Varying a nanobody against a Novosphingobium DUF6961 family protein

This site posed a problem of mixed chemistry. The target, a DUF6961 family protein from an unclassified Novosphingobium, presented a largely helical surface where hydrophobic side chains lay among charges of both signs. A binder had to cover the nonpolar parts without stranding polar groups away from water.

Target sequence: MSPRPILDMQMTENRHLWACALEVERQHGEDASSFALQRANELEALGAFEGARAWRAIHLRIGVLGAGGDCAWQ

Starting nanobody: QVQLQESGGGLVQPGGSLRLSCAASGSISSILYSGWYRQTPGNQRELVATIRGSGRTNYADSLKGRFTISRENAENTVYLQMNSLKPEDTAIYYCKYYVLLPGGPVEYYWGQGTQVTVSS

A model of the two together, with the target as the first chain:
Amino acid sequence: MSPRPILDMQMTENRHLWACALEVERQHGEDASSFALQRANELEALGAFEGARAWRAIHLRIGVLGAGGDCAWQ
Amino acid sequence: QVQLQESGGGLVQPGGSLRLSCAASGSISSILYSGWYRQTPGNQRELVATIRGSGRTNYADSLKGRFTISRENAENTVYLQMNSLKPEDTAIYYCKYYVLLPGGPVEYYWGQGTQVTVSS
């Protein structure tokens, strides 16, 4: 089994998560972070753990977008 | 590879204006954010302004109202309009792009810097 297909799948998911983060920001503005976190928590409570993990990853990426101007760490 | 081209720096009198531009070329899948930082000798680079792929902007609190960041998506170019310039705005200004590359990784790129000098 070649490691390239697994790496390609990881890069594809990363692209999708970034696209989702940008779209959530476009739709929700300053509420984007709380929306993504609430969505993750709702899915976790329902036992939908894969979906919850995806939404936590989206939430983290929204944080990166907001912290891009922070002089503490980038 | 991504390459950045900065322009618009120079010498200006107090109260004057300058517009910086930074164009990104190369293969980019998506721009996550881009923006401007500045640096004086002996100090860290500090935030001036960023604009995200969504269009949302961030500014350093101390510069709010005098500087405006904008973007032209058709040419992957970010601009910094600097008005009411003061001697303390004298610095090297660097653009930064944080991008998603076509292969999937995220990377950041810094420009080479452009000098802005505000002096009577």

All structures and binding outcomes here were computed, and none was measured. Numbering ran sequentially along each chain, not by an antibody scheme. Each variant was made from, and compared with, the incumbent, the best design so far.

1. Binder leucine 32, in CDR1, which rested against target Trp18, was changed to phenylalanine. In this variant, the predicted interaction was greatly weakened. No reliable placement emerged, so crowding by the larger ring remained a guess.

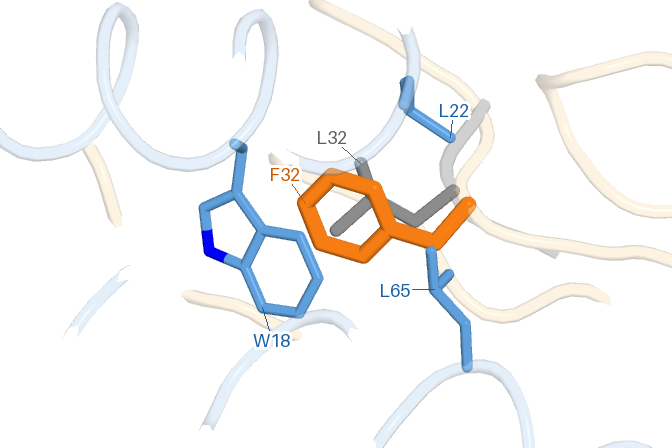
Leucine 32 to phenylalanine near target Trp18, Leu22 and Leu65, with the old side chain gray, the new one orange and target residues blue. Only one of the repeated predictions is pictured each time, with dashes for its possible hydrogen bonds; the text follows the consensus of the predictions, so the two can differ.

2. Binder tyrosine 33, which lay against target Gly68, was changed to histidine. Introducing histidine decreased the predicted affinity. The complex could not be modelled with confidence, leaving no contacts to explain the loss.

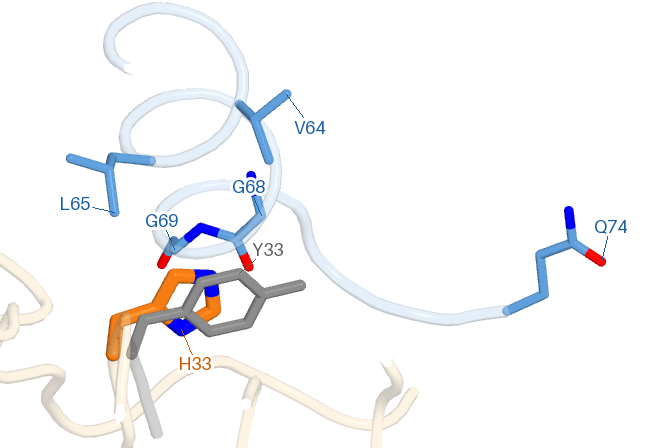
Tyrosine 33 to histidine, with target Leu65, Gly68 and Gly69.

3. Binder tyrosine 98, in CDR3, touching target Trp18 and Val64, was changed to phenylalanine. The computed consequence for binding was a gain, and this variant became the incumbent. The ring kept both partners, suggesting that this nonpolar patch suited it better without a hydroxyl, which is costly to withdraw from water.

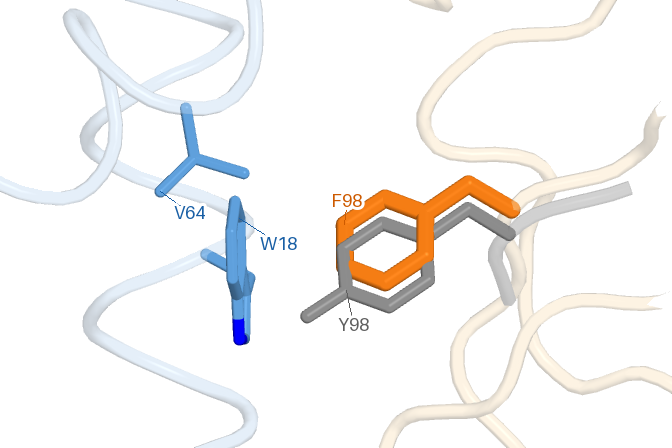
Tyrosine 98 to phenylalanine, with target Trp18 and Val64.

4. Binder tyrosine 33 was changed to aspartate, and glycine 104 to tyrosine. In the incumbent, the former touched target Leu65 and Gly68 and hydrogen-bonded to the Gly69 backbone, while the latter's backbone bonded to target Asn14. The pair was predicted to bind far more loosely. The nanobody docked differently, its Asp33 only grazing target Leu22 and Cys71 and its Tyr104 finding no lasting partner. Either change could have been responsible.

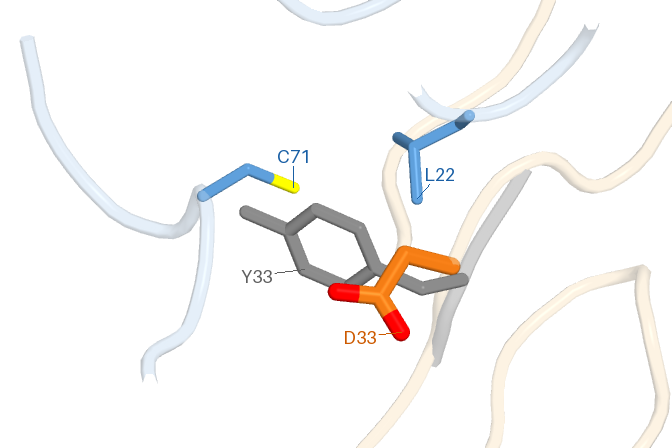
Tyrosine 33 to aspartate, with the old binder laid onto the new pose beside target Leu22 and Cys71.

5. Binder arginine 52, in CDR2, was changed to glycine. It had lain against target Glu25 and Leu65, forming a salt bridge with the glutamate. Glycine made for a worse predicted binder. It held no contact, and binder Arg56 also lost target Gly29, so the arginine probably both paired with the acid and steadied its own loop.

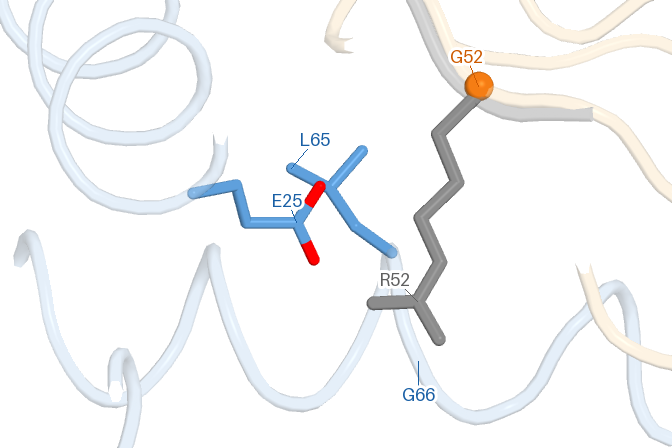
Arginine 52 to glycine, with target Glu25, Leu65 and Gly66.

6. Binder glycine 103, which only brushed target Met11 and Arg15, was changed to alanine. With alanine introduced, modelled binding held about steady, and the change was not kept. Contact remained marginal, suggesting that the methyl group had room but little to gain.

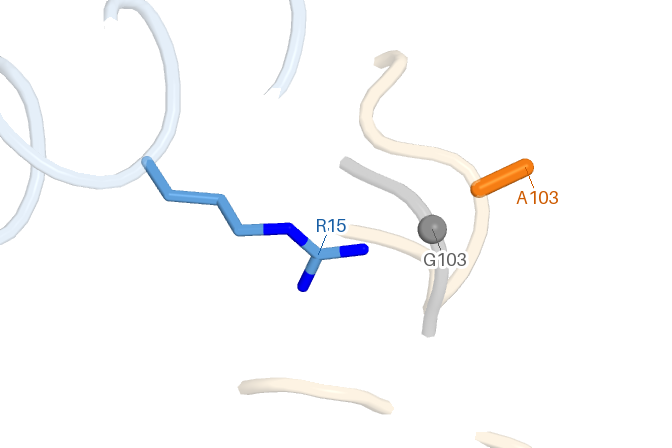
Glycine 103 to alanine, with target Arg15.

7. Binder serine 29, which had no stable partner, was changed to tyrosine, and tyrosine 33, which engaged target Leu65, Gly68 and Gly69, to lysine. In this variant, the predicted interaction was strengthened, and both changes were carried forward. Binder Tyr29 lay against target Arg15, while binder Lys33 hydrogen-bonded to the backbone of target Val64 and Leu65 and formed a salt bridge with Asp70. The pose shifted, moving binder framework residue Tyr37 from target Gly68 to Asp70 and Ala72. Either new side chain could have helped.

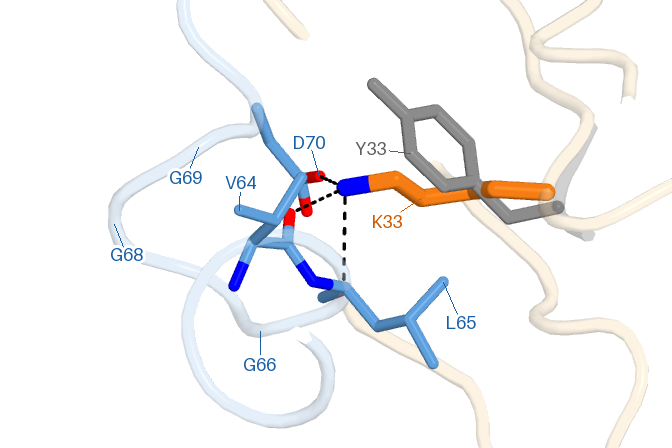
Tyrosine 33 to lysine, with target Val64, Leu65 and Asp70.

8. Binder serine 54 was changed to aspartate, and glycine 104 to tyrosine. The serine had touched target Leu22 and hydrogen-bonded to Glu25, and the glycine had bonded to target Asn14. Introducing both sharply decreased the predicted affinity. No dependable pose was found. Repulsion between aspartate and target Glu25 was plausible, as was trouble fitting a ring in place of glycine.

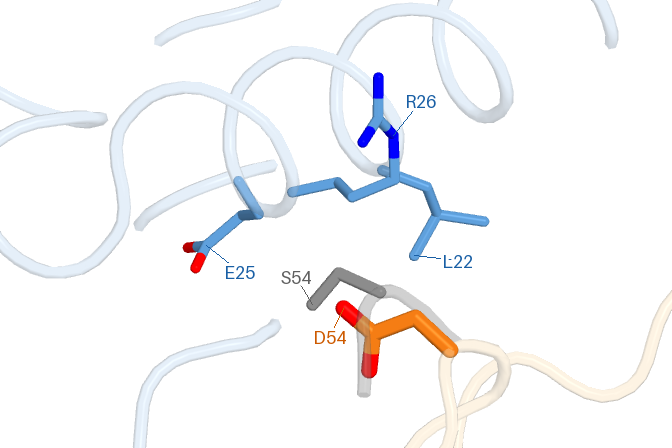
Serine 54 to aspartate, with target Leu22, Glu25 and Arg26.

9. Binder threonine 50, hydrogen-bonded to target Asp70, was changed to proline, and glycine 53, grazing target Leu22, to arginine. The computed consequence was a large loss of binding. Proline touched Asp70 without the hydrogen bond, arginine lay against Leu22, and in the shifted pose binder Lys33 lost its bond to target Leu65. Adding proline or removing glycine may have distorted CDR2.

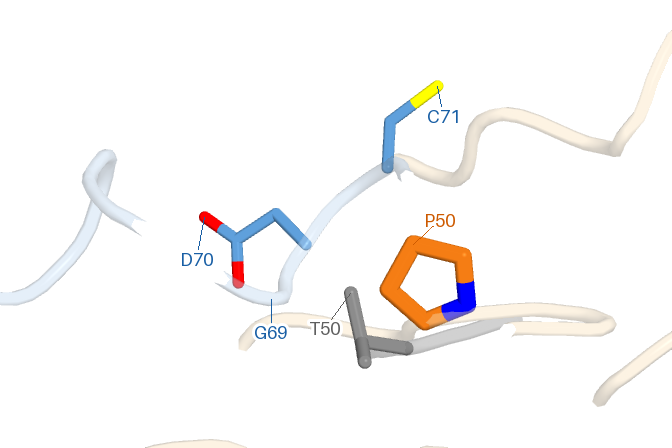
Threonine 50 to proline, with target Gly69, Asp70 and Cys71.

10. Binder lysine 33, which bonded to target Val64, Leu65 and Asp70, was changed to glutamate. Predicted binding was about indistinguishable from that of the incumbent, which stayed. Glutamate had no lasting contact, but binder Arg52 reached target Leu22 and binder Lys96 bonded to the backbone of target Gly68. Either these compensated, or the lysine's bonds were worth less than they looked.

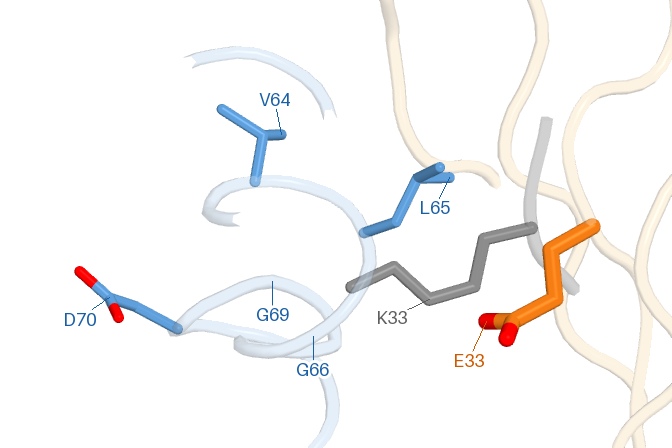
Lysine 33 to glutamate, with target Val64, Leu65 and Asp70.

11. Binder glycine 53 was changed to tyrosine, and tyrosine 108 to valine. They had only skimmed target Leu22 and Gly69, respectively. The pair made for a much worse predicted binder. The new ring lay on Leu22, which binder Ser54 no longer reached, and the valine held no contact. Bulk at position 53 may have disturbed its neighbours, although that change was not isolated.

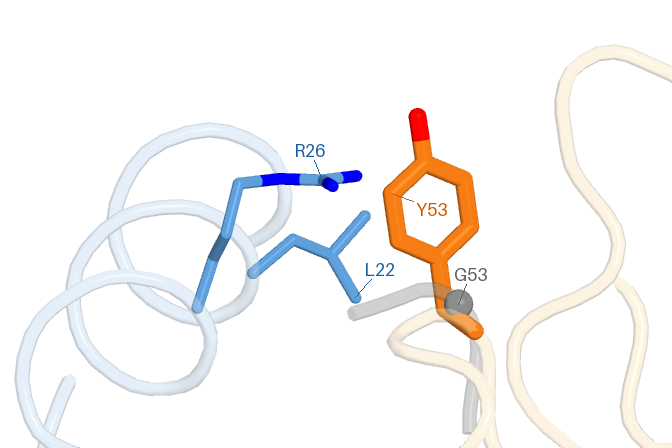
Glycine 53 to tyrosine, with target Leu22 and Arg26.

12. Binder proline 102, in CDR3, whose backbone hydrogen-bonded to target Arg15, was changed to arginine. With arginine introduced, modelled binding tightened, and this variant became the incumbent. The backbone bond persisted, while binder Tyr37 and Asn58 lost hydrogen bonds to target Asp70. The contacts did not explain the gain.

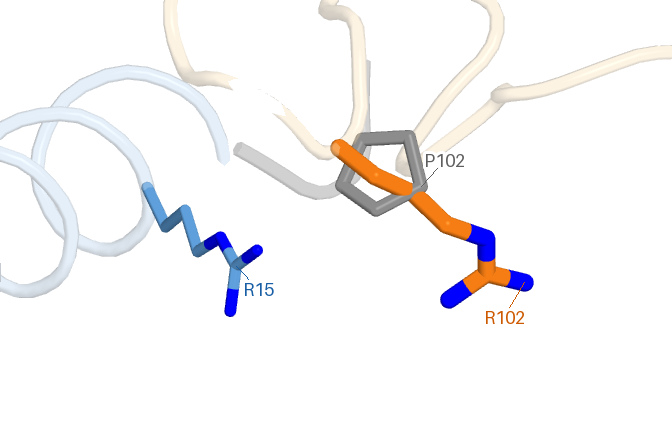
Proline 102 to arginine, with target Arg15.

13. Binder lysine 33, now bonded to the backbone of target Leu65 and Ala67, was changed to arginine, and arginine 52, paired with target Glu25, to leucine. In this variant, the predicted interaction was weakened. Binder Arg33 made backbone bonds and a salt bridge to target Asp70. The leucine still touched target Glu25 and Leu65 but offered no charge, a likely cost given the earlier result with glycine.

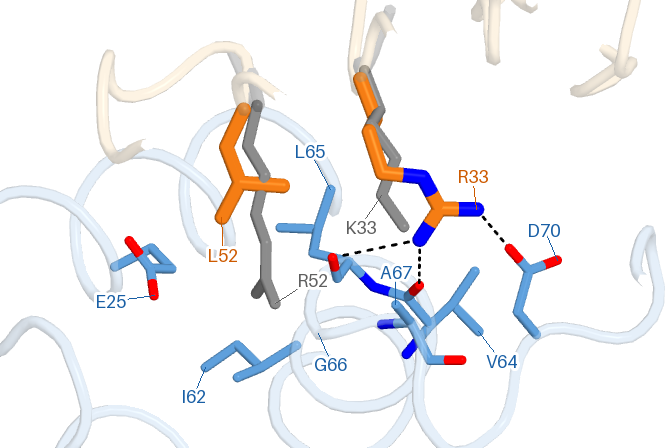
Lysine 33 to arginine and arginine 52 to leucine, with target Glu25, Leu65 and Asp70.

14. Binder leucine 100, lying against target Arg15 and Trp18, was changed to isoleucine. Introducing this isomer decreased the predicted affinity. It kept Trp18 but lost Arg15, and binder Gly104 lost its bond to target Asn14. Branching closer to the backbone probably altered how CDR3 sat on the helix.

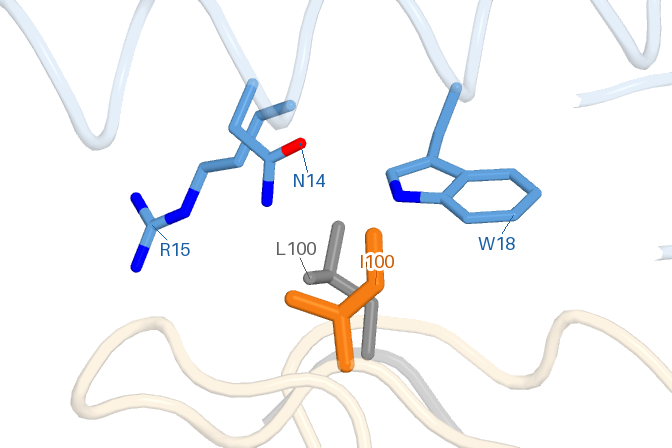
Leucine 100 to isoleucine, with target Asn14, Arg15 and Trp18.

15. Binder leucine 32, against target Trp18, was changed to valine, and threonine 50, by now without a stable partner, to alanine. The computed consequence for binding was a large loss. Valine still touched Trp18 and alanine made no contact, so the cause was not evident. Looser packing by the shorter side chains was one possibility.

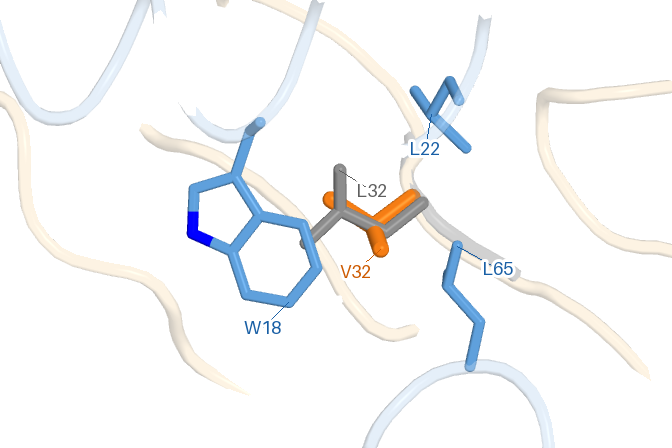
Leucine 32 to valine, with target Trp18, Leu22 and Leu65.

16. Binder arginine 52, paired with target Glu25, was changed to isoleucine, and glycine 104, bonded to target Asn14, to threonine. Binding was predicted to be looser than the incumbent's. Isoleucine kept the packing without the salt bridge, threonine lost Asn14, and binder Ser54 no longer hydrogen-bonded to Glu25. Extra backbone bonds from binder Lys33 apparently did not offset these losses.

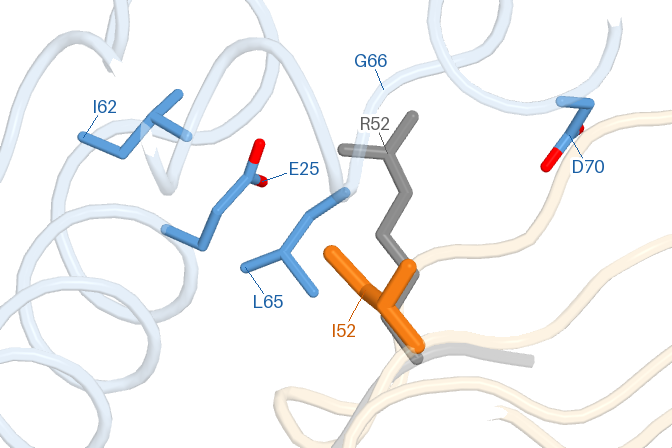
Arginine 52 to isoleucine, with target Glu25, Ile62 and Leu65.

17. Binder glycine 53 was changed to phenylalanine, and serine 54 to proline. The glycine had grazed target Leu22, while the serine had touched target Leu22 and Arg26 and hydrogen-bonded to Glu25. Together the changes made for a far worse predicted binder. The ring reached Leu22 and Arg26, but proline held nothing, and binder Arg52 and Arg56 no longer packed against Glu25. New hydrophobic contact seemed a poor trade for the fit around that acid.

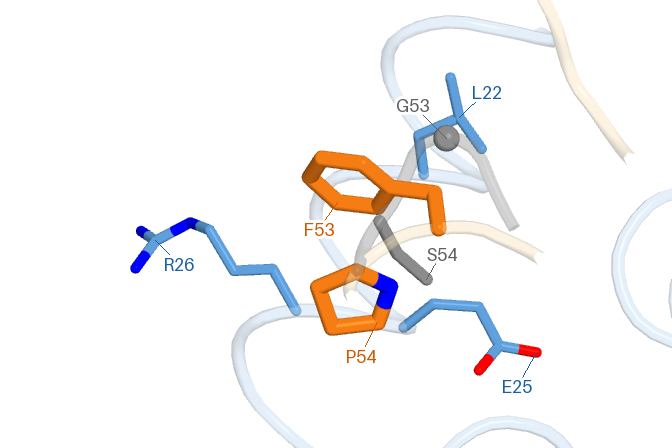
Serine 54 to proline and glycine 53 to phenylalanine, with target Leu22, Glu25 and Arg26.

18. Binder tyrosine 29, resting on target Arg15, was changed to glutamine. With glutamine introduced, modelled binding loosened. It still touched Arg15, but binder Arg102 lost its backbone bond to that residue. An aromatic face suits a positive charge and may have held the target arginine in position.

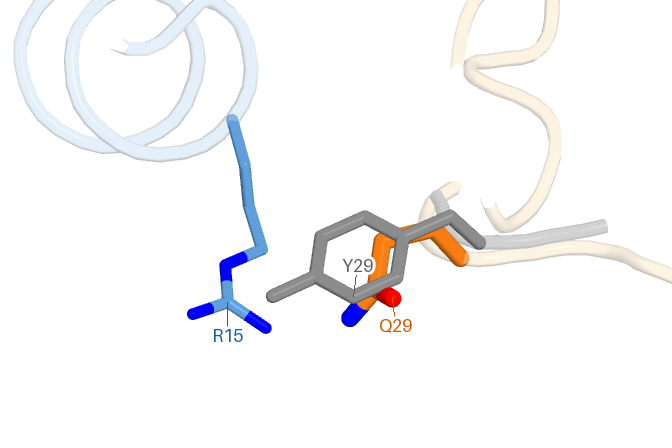
Tyrosine 29 to glutamine, with target Arg15.

19. Binder leucine 32, against target Trp18, was changed to tyrosine, and arginine 102, bonded to target Arg15, to asparagine. In this variant, the predicted interaction was greatly weakened. Tyrosine touched Trp18, but asparagine had no stable partner, and binder Leu100 and Gly104 lost target Trp18 and Asn14, respectively. The ring may have displaced CDR3, though the asparagine could also have contributed.

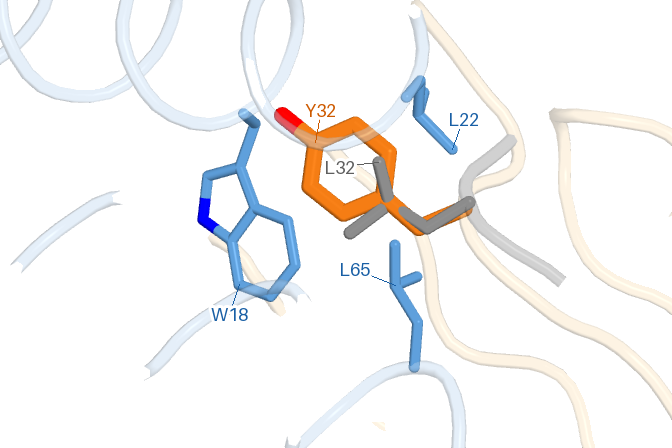
Leucine 32 to tyrosine, with target Trp18, Leu22 and Leu65.

The best design was variant 12, predicted to bind far better than the starting nanobody. It carried serine 29 to tyrosine, tyrosine 33 to lysine, tyrosine 98 to phenylalanine and proline 102 to arginine.

Final sequence: QVQLQESGGGLVQPGGSLRLSCAASGSIYSILKSGWYRQTPGNQRELVATIRGSGRTNYADSLKGRFTISRENAENTVYLQMNSLKPEDTAIYYCKYFVLLRGGPVEYYWGQGTQVTVSS

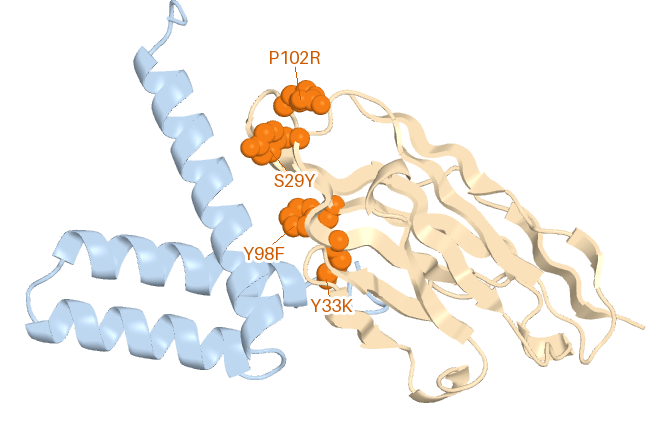
The whole final complex, with the target pale blue, the binder pale orange and side chains differing from the start as orange spheres.

The predictions favored a closely fitted nonpolar cover for target Trp18, made of binder Leu32, Phe98 and Leu100, alongside Val106, which was never varied. Shape mattered, since even phenylalanine at 32 or isoleucine at 100 was costly. Around target Arg15 and Asn14, they favored an aromatic ring at binder position 29 and backbone hydrogen bonds from binder Arg102 and Gly104. At target Glu25, they favored positive charge and hydrogen-bond donors, supplied by binder Arg52, Ser54 and the unvaried Arg56. Binder position 33 accepted lysine and glutamate about equally, and position 103 tolerated alanine.

The predictions argued against replacing binder Leu32 or removing the charge at 52. They also disfavored larger residues in place of binder Gly53 and Gly104, and prolines in CDR2, although those were only ever tried alongside another change.